# Editing a nanobody against an IS136 protein

The target was the insertion element IS136 uncharacterized protein from *Agrobacterium tumefaciens*.

Target sequence: MGNHAMLLEKHTAVRKGRLHDGKVMVMRSNLRWCSDGLEFACWNGEVIRLAFIIDAFDREIIAWTAVANAGISGSDVRDMMLEAVEKRFHATRAPHAIEHLSDNGSAYTARDTRLFAQALNLTPCFTPVASPQSNGMSEAFVKTLKRDYIRISALPDAQTALRLIDGWIEDYNEIHPHSALKMASPRQFIRAKSI

Starting nanobody, numbered sequentially along the chain: QVQLQESGGGLVQPGGSLRLSCAASGFEIYLFEMSWVRQAPGEGREWVSTIEAFGDKTYYADSVEGRFTIARDNVKNTLYLLMDSLKSDDTAVYYCARQRSKSGRRTYDYWGQGTQVTVSS

A model of the two together, with the target as the first chain:
């Protein structure tokens, strides 16, 4: 007599209204970093391209890199990743795996960049094509940088713009209020969490 | 902890050869652009050679091209400088350095202690 049939109890699939691939939001610093870029023009027509890494929870811009009249290279992206790890951990490797979310740009998807990220204990993750909800942190930062720093600054040439970026990012991290952080700046929020 | 430790320097006659080594620890050297830089007494530092990350593409200063060869061994995690046809002008302390790129500019974030090369008759 064959006893091959097993009746499995059918359970109704549980649907969570907010659930996606297991997680909707990040609940601590240094669990997910998001990376993206922007470009803007100086008054003389020179173009600045800026890439950055933002923490998905505390919203700090951890590291950035910028070039004039050129594309951001894979080497620039990789060294920005290293800078982010050094700033957060004072080490060349993160103490635990951190998701590193970016778009599908060639500098981010390159084999060398993925190998480099893994050596830092960053897990490369890429936004699905045309999926804006996956990188909304980066979009909010780009909007803020353009509105509150770029648009209001004198930018006669690329050299001037490159010189100002450090001050813009420092002001953003230290002072700029965020509604998502109850009007705290990223660093005010970080300091409040470390109590 | 990132460390770079050079060795293989010494006294050699003009026309002689040396092989410098730079043992790396705390990181994998193939992940970075790596350079040799030298400094003669009382002078500034002079770039000598660079090997690219992830590949074997190499670059040399005009003063050493054709005589020096940069190489690395990823298994031993060691950078090399093979120096042939040495001249008295090659007398210097030779440093191994790890390159960084920040906003398109090259910098060096770690240096070894250096190894002395002396070329004299």
């Amino acid at each position: 007599m064959g006893n091959h049939a097993m009746l499995l109890e059918k359970h109704t699939a549980v649907r969570k209204g907010r659930l996606h691939d297991g997680k909707v939001m990040v609940m601590r610093s240094n669990l997910r970093w998001c990376s993206d870029g922007l470009e803007f023009a100086c008054w003389n027509g020179e173009v600045i391209r800026l890439a950055f890494i933002i923490d998905a929870f505390d919203r700090e811009i951890i590291a950035w890199t910028a070039v004039a009249n050129a594309g951001i290279s894979g080497s620039d992206v990789r060294d920005m990743m290293l800078e982010a790890v050094e700033k957060r951990f004072h080490a060349t490797r993160a103490p635990h795996a951190i998701e590193h979310l970016s778009d599908n740009g060639s500098a981010y998807t390159a084999r060398d960049t993925r190998l480099f990220a893994q050596a830092l204990n960053l897990t490369p993750c890429f936004t699905p094509v045309a999926s804006p909800q996956s990188n909304g942190m980066s979009e909010a930062f780009v909007k803020t940088l353009k509105r509150d720093y770029i648009r209001i600054s004198a930018l006669p040439d690329a050299q001037t713009a490159l010189r100002l970026i450090d001050g813009w990012i420092e002001d953003y991290n230290e002072i700029h209020p965020h509604s998502a952080l109850k009007m705290a700046s990223p660093r005010q929020f970080i300091r409040a969490k470390s109590i | 902890q990132v460390q770079l430790q050079e060795s293989g320097g010494g006294l050699v006659q003009p026309g002689g050869s040396l092989r410098l080594s730079c043992a790396a620890s705390g990181f994998e050297i193939y992940l970075f652009e790596m350079s040799w830089v030298r400094q003669a007494p009382g002078e500034g530092r002079e770039w000598v050679s660079t090997i690219e990350a992830f590949g074997d593409k190499t670059y040399y200063a005009d003063s050493v091209e054709g005589r020096f060869t940069i190489a690395r061994d990823n298994v031993k995690n060691t950078l090399y400088l093979l120096m042939d046809s040495l001249k008295s002008d090659d007398t210097a302390v030779y440093y191994c350095a790890r390159q960084r790129s920040k906003s398109g500019r090259r910098t060096y974030d770690y240096w070894g202690q250096g190894t002395q090369v002396t070329v004299s008759s």

Every structure and verdict here reflects how a computational model saw the interface, and none was measured in a laboratory.

## Arg100→Leu + Ser101→Lys + Ser103→Met + Gly104→Arg

The first candidate scored far below the starting design, our initial reference. In the binder's CDR3 loop, Arg100 had formed salt bridges with target Asp79 and Glu86, while the small residues beyond it hydrogen-bonded to target Thr65, Ala66, Asp76 and Asp79. The edited binder could not be placed reliably, perhaps because it lost those bridges while crowding a close-fitting loop.

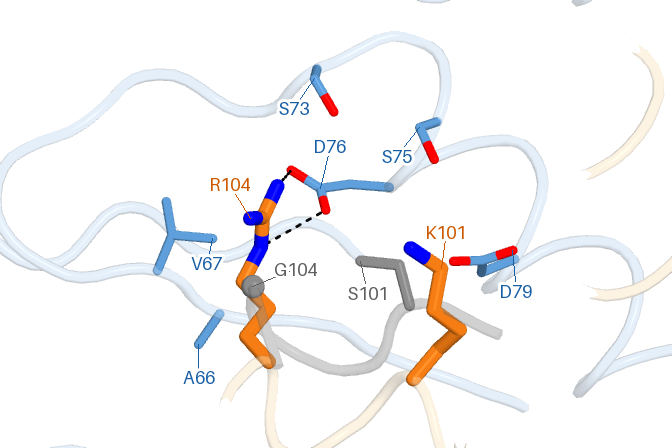
Gly104→Arg and Ser101→Lys with target Asp76 and Asp79, showing old side chains in gray, new ones in orange and target residues in blue. Dashes in these pictures mark polar contacts in a single prediction; a bond that most other predictions lack is treated as absent in the text.

## Glu28→Pro + Phe32→Val + Glu33→Lys

These CDR1 edits were predicted to be tolerated, leaving the reference unchanged. Unlike the glutamate it replaced, Lys33 formed a salt bridge with target Asp79 and a hydrogen bond to Ser75. Pro28 grazed target Thr92. But the pose shifted, and binder Val32 and Leu31 lost target Phe116, so gains and losses may have cancelled.

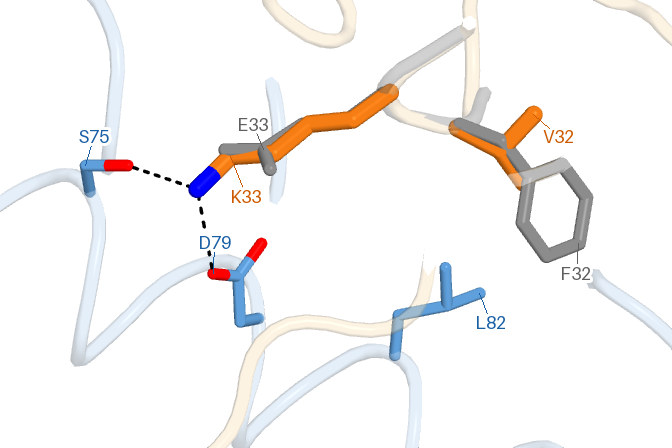
Phe32→Val and Glu33→Lys with target Ser75, Asp79 and Leu82, the old binder overlaid on the new pose.

## Phe32→Val + Ser101→Val + Ser103→Asn

This candidate scored about level with the reference and was not kept. Val101 lost serine's hydrogen bond to target Asp76 but retained the backbone bond to Asp79. Asn103 preserved the bonds to target Thr65 and Ala66 and added packing against Trp64. Val32 only brushed target Leu82, and as the pose shifted, new CDR1 contacts may have offset packing lost by binder Phe54.

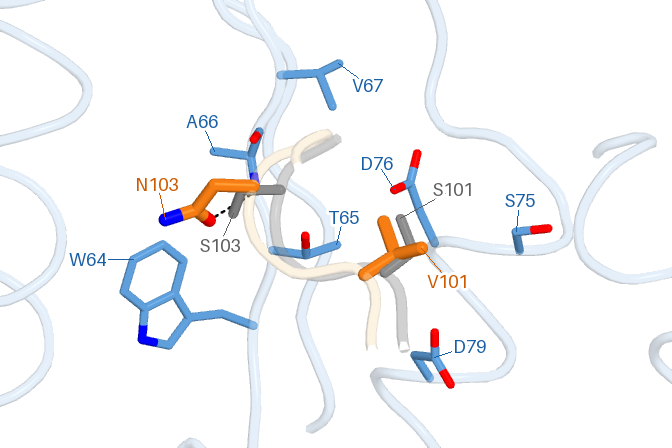
Ser103→Asn and Ser101→Val with target Trp64, Thr65, Ala66 and Asp79.

## Phe32→Tyr + Phe54→His + Gly104→His

These edits were expected to hurt badly. Binder Phe32 and Phe54 had covered a hydrophobic patch on the target's helices, including Leu82, Leu115 and Phe116. No dependable pose remained. More polar rings might suit that patch poorly, though replacing the flexible Gly104 could equally have been responsible.

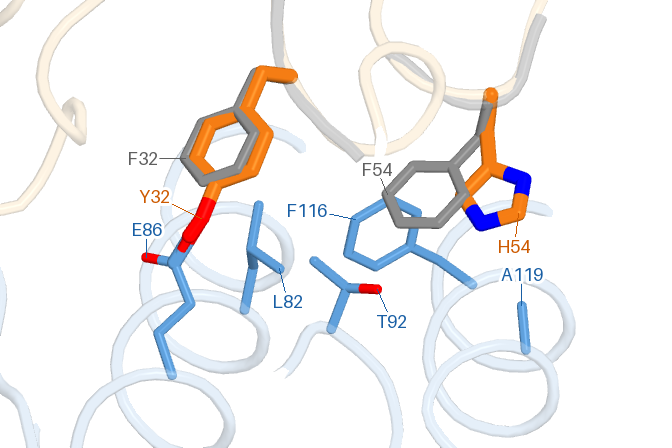
Phe54→His and Phe32→Tyr with target Leu82 and Phe116, the old binder overlaid on the new pose.

## Ser101→Leu + Ser103→Tyr + Asp109→Arg

This combination was predicted to diminish binding sharply. Binder Asp109 had sat near target Glu86, so reversing its charge could have relieved repulsion. However, the hydrogen-bonding serines of CDR3 became much bulkier at the same time, and no convincing arrangement emerged in which to judge the charge swap.

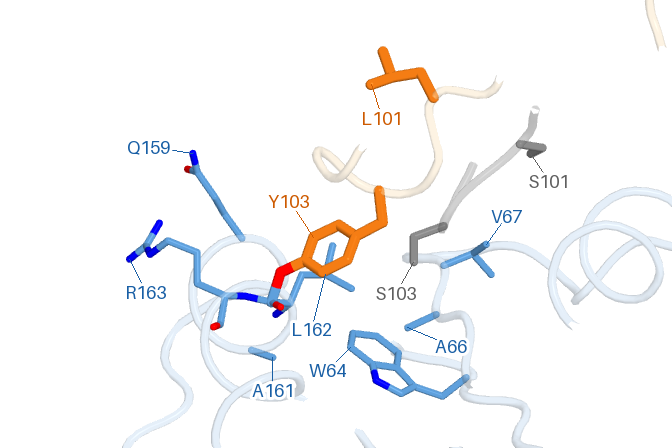
Ser103→Tyr and Ser101→Leu with target Trp64, Ala66 and Leu162.

## Phe32→Arg + Phe54→Lys + Gly104→Tyr

The candidate was expected to be a much weaker binder. Charged side chains replaced the rings lying against target Phe116, and a large ring replaced the glycine whose backbone bonded to target Asp76. Its placement became uncertain, plausibly reflecting the cost of burying charge on a greasy surface, or crowding in CDR3.

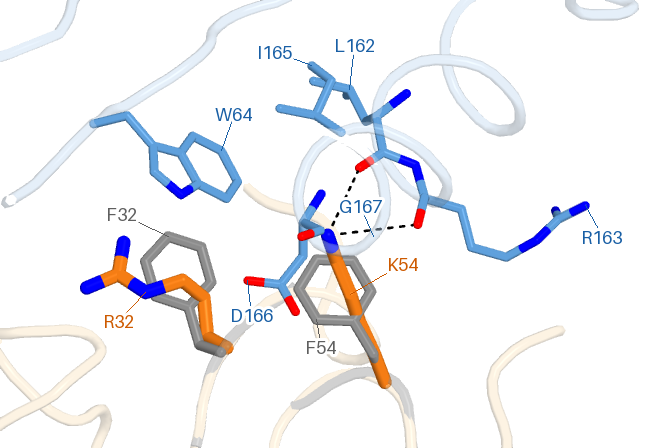
Phe54→Lys and Phe32→Arg with target Trp64, Leu162 and Asp166, the old binder overlaid on the new pose.

## Glu28→Pro + Ile29→Leu + Gly55→Thr

These edits were predicted to be advantageous, and the candidate became the reference. None of the original residues had made steady contact. Now Pro28 in CDR1 rested on target Thr92 and Thr55 in CDR2 on target Asp112, while Leu29 stayed uninvolved.

The pose shifted, bringing binder Leu31 onto target Leu120 and moving binder Phe32 from target Phe116 to Thr92, although binder Phe54 gave up some packing. The added contacts may explain the gain, but no edit was tested alone.

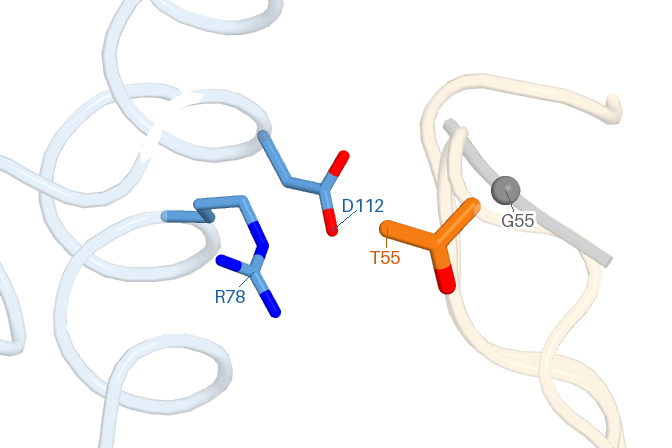
Gly55→Thr with target Arg78 and Asp112, the old binder overlaid on the new pose.

## Phe32→Val + Glu33→Lys + Ser101→Val

This candidate scored below the new reference. Lys33 again paired with target Asp79, but Val32 lost target Thr92, and Val101 offered only packing where serine had made hydrogen bonds. In the shifted pose, binder Arg100 and Glu52 lost their salt bridges, which may have outweighed the new pairings.

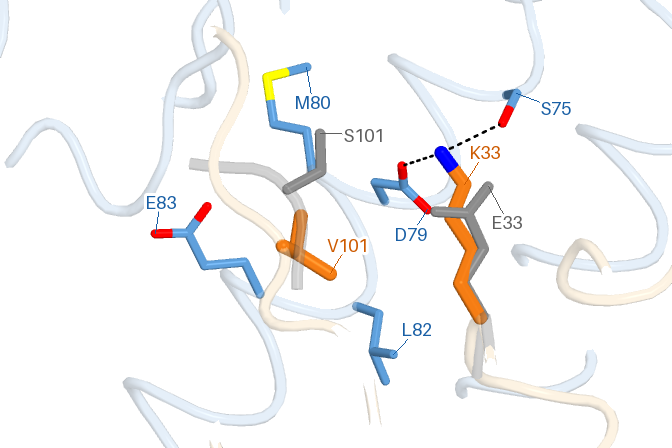
Ser101→Val and Glu33→Lys with target Ser75, Asp79 and Glu83, the old binder overlaid on the new pose.

## Thr55→Tyr + Gln99→Asn + Gly104→Ile

Together these were predicted to be very damaging. Tyr55 added a hydrogen bond to target Asp112, but Ile104 lost glycine's backbone pairing with target Ala66, and Asn99 made no lasting contact. The binder also shifted, pulling CDR1 off target Thr92 and Leu120. A local gain apparently could not repay losses across the interface.

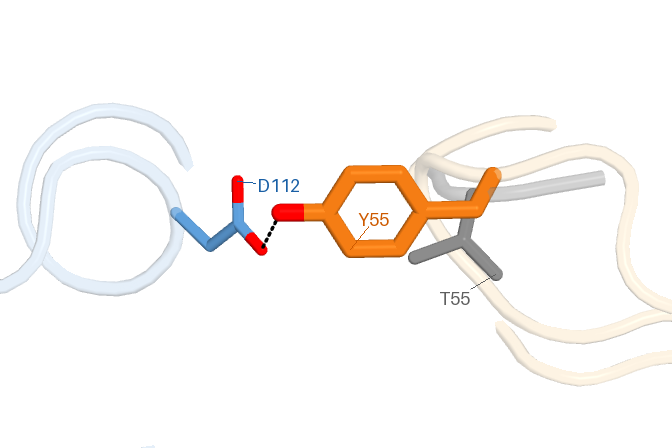
Thr55→Tyr with target Asp112, the old binder overlaid on the new pose.

## Phe32→Val + Ser103→Asn + Gly104→Lys

A much weaker binder was expected from this set. Locally it looked attractive: Lys104 formed a salt bridge with target Asp76, and Asn103 took over the backbone pairing with target Ala66. The cost may have lain elsewhere, since CDR1 lost contacts with target Ser75, Thr92 and Leu120, and binder Glu52 lost its bridge to target Arg78.

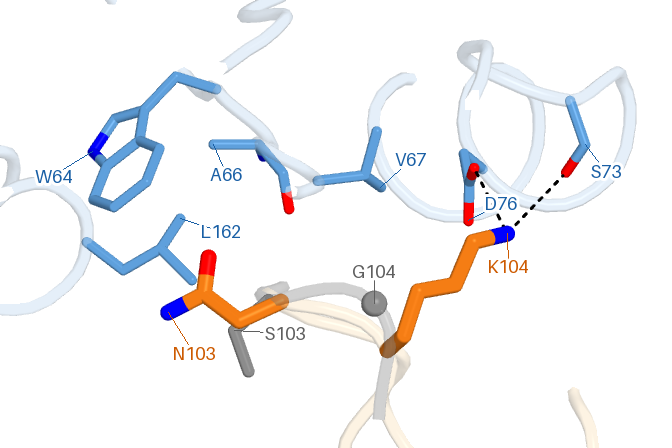
Gly104→Lys and Ser103→Asn with target Ala66, Asp76 and Leu162.

## Leu31→Gln + Glu33→Thr + Glu52→Asn + Phe54→Tyr

The candidate scored far below the reference. Binder Leu31 and Phe54 had covered target Leu115, Phe116 and Leu120, and their more polar replacements left that patch. The binder took a different pose, with Thr33 grazing target Ala70 and Asn52 bonding to target Gly71 instead of Arg78. Losing hydrophobic cover and a charge pair together probably unseated it.

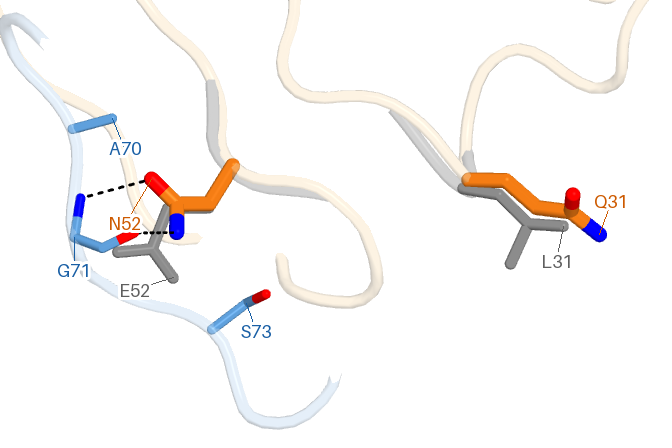
Glu52→Asn and Leu31→Gln with target Ala70, Gly71 and Ser73, the old binder overlaid on the new pose.

## Phe32→Val + Ser101→Ile + Gly104→Glu

These edits were expected to hurt. Glu104 kept the backbone pairing with target Ala66 and added packing nearby, so a side chain could fit there. However, Ile101 lost hydrogen bonds to target Thr65 and Asp76, Val32 lost target Thr92, and binder Glu33 and Glu52 lost their polar partners, perhaps tipping the balance.

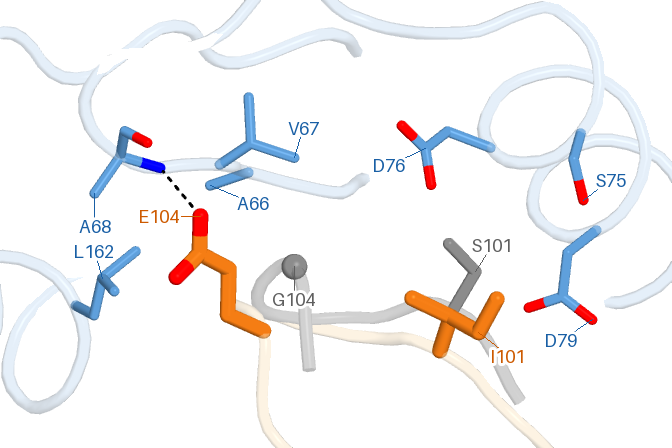
Gly104→Glu and Ser101→Ile with target Ala66, Ala68 and Asp79.

## Phe32→Val + Ala53→Gly + Thr55→Val + Ser101→Thr

This set was predicted to diminish binding greatly. Val55 still lay against target Asp112 and Val32 against Leu82, but Gly53 made no contact and Thr101 lost serine's hydrogen bonds despite keeping a hydroxyl. Salt bridges to target Arg78 and Asp79 disappeared, and binder Glu33 sat close to that aspartate, suggesting repulsion.

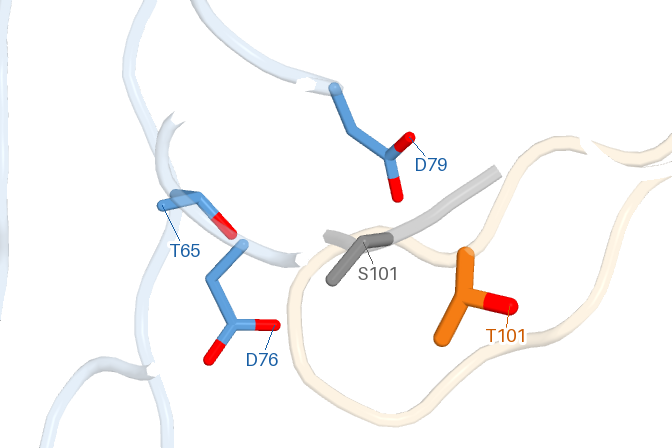
Ser101→Thr with target Thr65, Asp76 and Asp79.

## Phe54→Ile + Arg100→Tyr + Ser101→Tyr

Here the edits were predicted to be severely damaging. Binder Arg100 and Ser101 had engaged the target's acidic Asp76, Asp79 and Glu86, and Phe54 its hydrophobic patch. No trustworthy pose survived. Bulky, neutral tyrosines may suit those acids poorly, though losing the ring at position 54 could also have contributed.

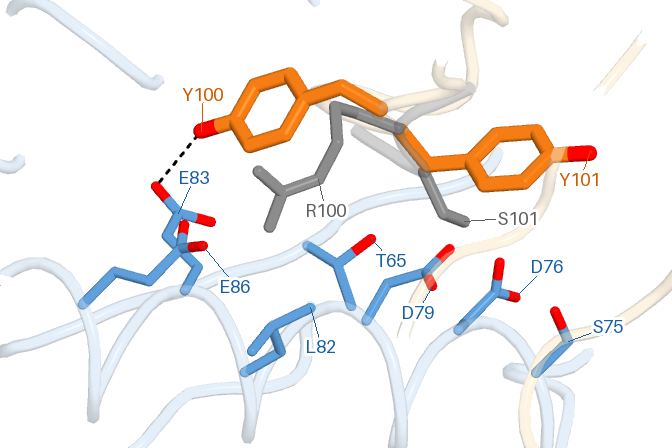
Arg100→Tyr and Ser101→Tyr with target Asp76, Asp79 and Glu86.

## Phe32→Arg + Glu52→Leu + Lys102→His + Ser103→Trp

This candidate scored far below the reference. The edits removed the binder's partners for target Arg78 and Glu83, put charge where Phe32 had met target Leu82, and greatly enlarged position 103. With all three loops altered and no reliable placement, blame could not be assigned.

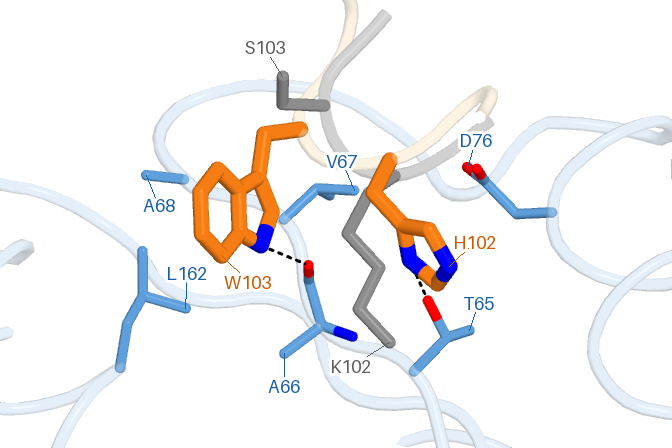
Lys102→His and Ser103→Trp with target Thr65, Ala66 and Asp76, the old binder overlaid on the new pose.

## Glu33→Lys + Lys57→Thr + Thr107→Ser

These edits were expected to help slightly, and they entered the reference. Lys33 kept the hydrogen bond to target Ser75 and added a salt bridge with Asp79, while binder positions 57 and 107 had no steady contact before or after. Lysine was thus the likeliest contributor, though unproven. The gain may have been small because binder Arg100 lost its own bridge to that aspartate, and binder Glu52 and Leu31 lost target Arg78 and Leu120.

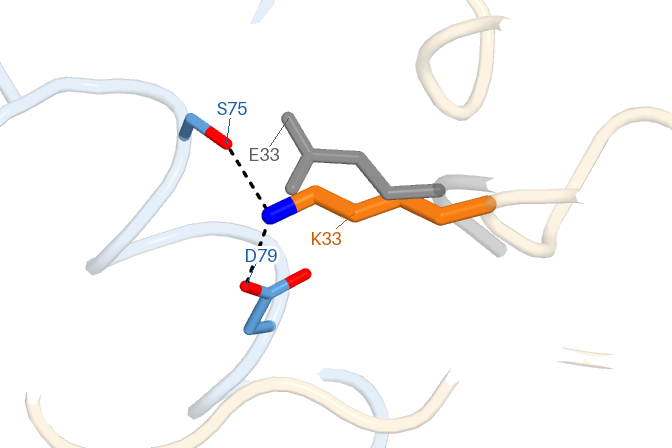
Glu33→Lys with target Ser75 and Asp79.

## Lys33→Asn + Glu52→Thr + Phe54→Val

Against the updated reference, this was expected to be a far weaker binder. Val54 still reached the hydrophobic patch, but the shorter, neutral Asn33 and Thr52 no longer held target Ser75 or Asp79, and binder Lys102 slipped off target Trp64. Hydrophobic packing seemed insufficient without the polar contacts beside it.

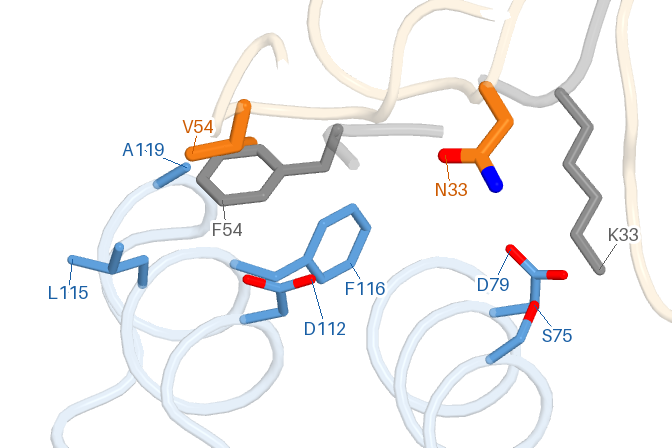
Phe54→Val and Lys33→Asn with target Asp79, Leu115 and Phe116.

## Phe32→Val + Ala53→Val + Gln99→Leu + Ser101→Val

This combination was predicted to boost binding and was carried forward. The edited residues' contacts did not explain why: Val32 traded phenylalanine's broad packing for a light touch on target Leu82, Val101 only skimmed target Asp79, as serine had, and Val53 and Leu99 made no steady contact. The benefit may have been indirect, since binder Leu31 regained target Leu120 and binder Glu52 recovered its bridge to target Arg78.

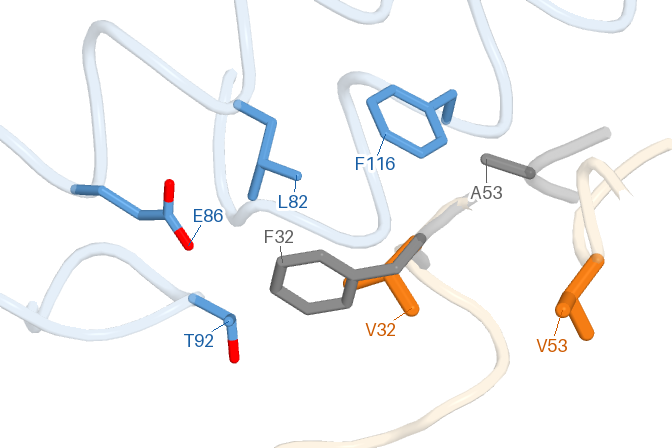
Phe32→Val and Ala53→Val with target Leu82, Glu86, Thr92 and Phe116.

## The final design and what the target wants

That last candidate was the best overall and scored far above the start, with a confidently predicted interface. It carried Glu28→Pro + Ile29→Leu + Phe32→Val + Glu33→Lys + Ala53→Val + Gly55→Thr + Lys57→Thr + Gln99→Leu + Ser101→Val + Thr107→Ser.

Final sequence: QVQLQESGGGLVQPGGSLRLSCAASGFPLYLVKMSWVRQAPGEGREWVSTIEVFTDTTYYADSVEGRFTIARDNVKNTLYLLMDSLKSDDTAVYYCARLRVKSGRRSYDYWGQGTQVTVSS

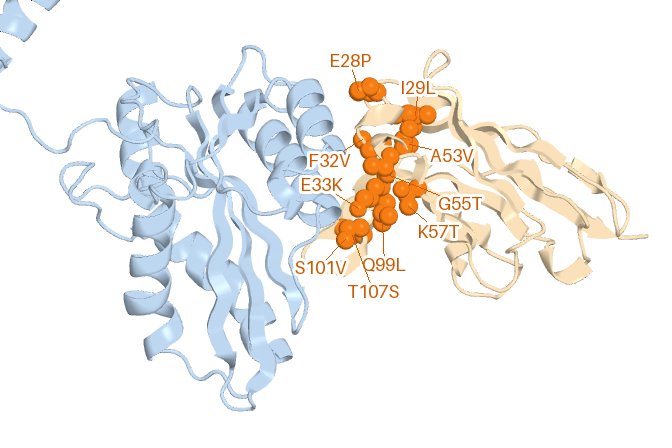
The final complex, with the target pale blue, the binder pale orange and side chains that differ from the start as orange spheres.

The predictions favored hydrophobic side chains, binder Leu31 and Phe54, over target Leu115, Phe116 and Leu120, supported by compact Pro28 and Thr55 against target Thr92 and Asp112. They also favored complementary charges along the neighboring helix: binder Lys33, Glu52, Arg100 and Lys102 paired with target Asp79, Arg78, Glu86 and Glu83, respectively. Binder Lys102 and the small, polar Ser103 hydrogen-bonded to the target strand from Trp64 to Ala66.

Because edits came in groups, these preferences remained inferences, and context mattered: Phe32→Val + Glu33→Lys + Ser101→Val scored below one reference, yet all appeared in the final design. With that caution, the predictions favored keeping binder Phe54, Glu52, Arg100 and Gly104, avoiding more polar or charged residues at binder positions 31, 32 and 54, and keeping large side chains out of positions 101 and 103.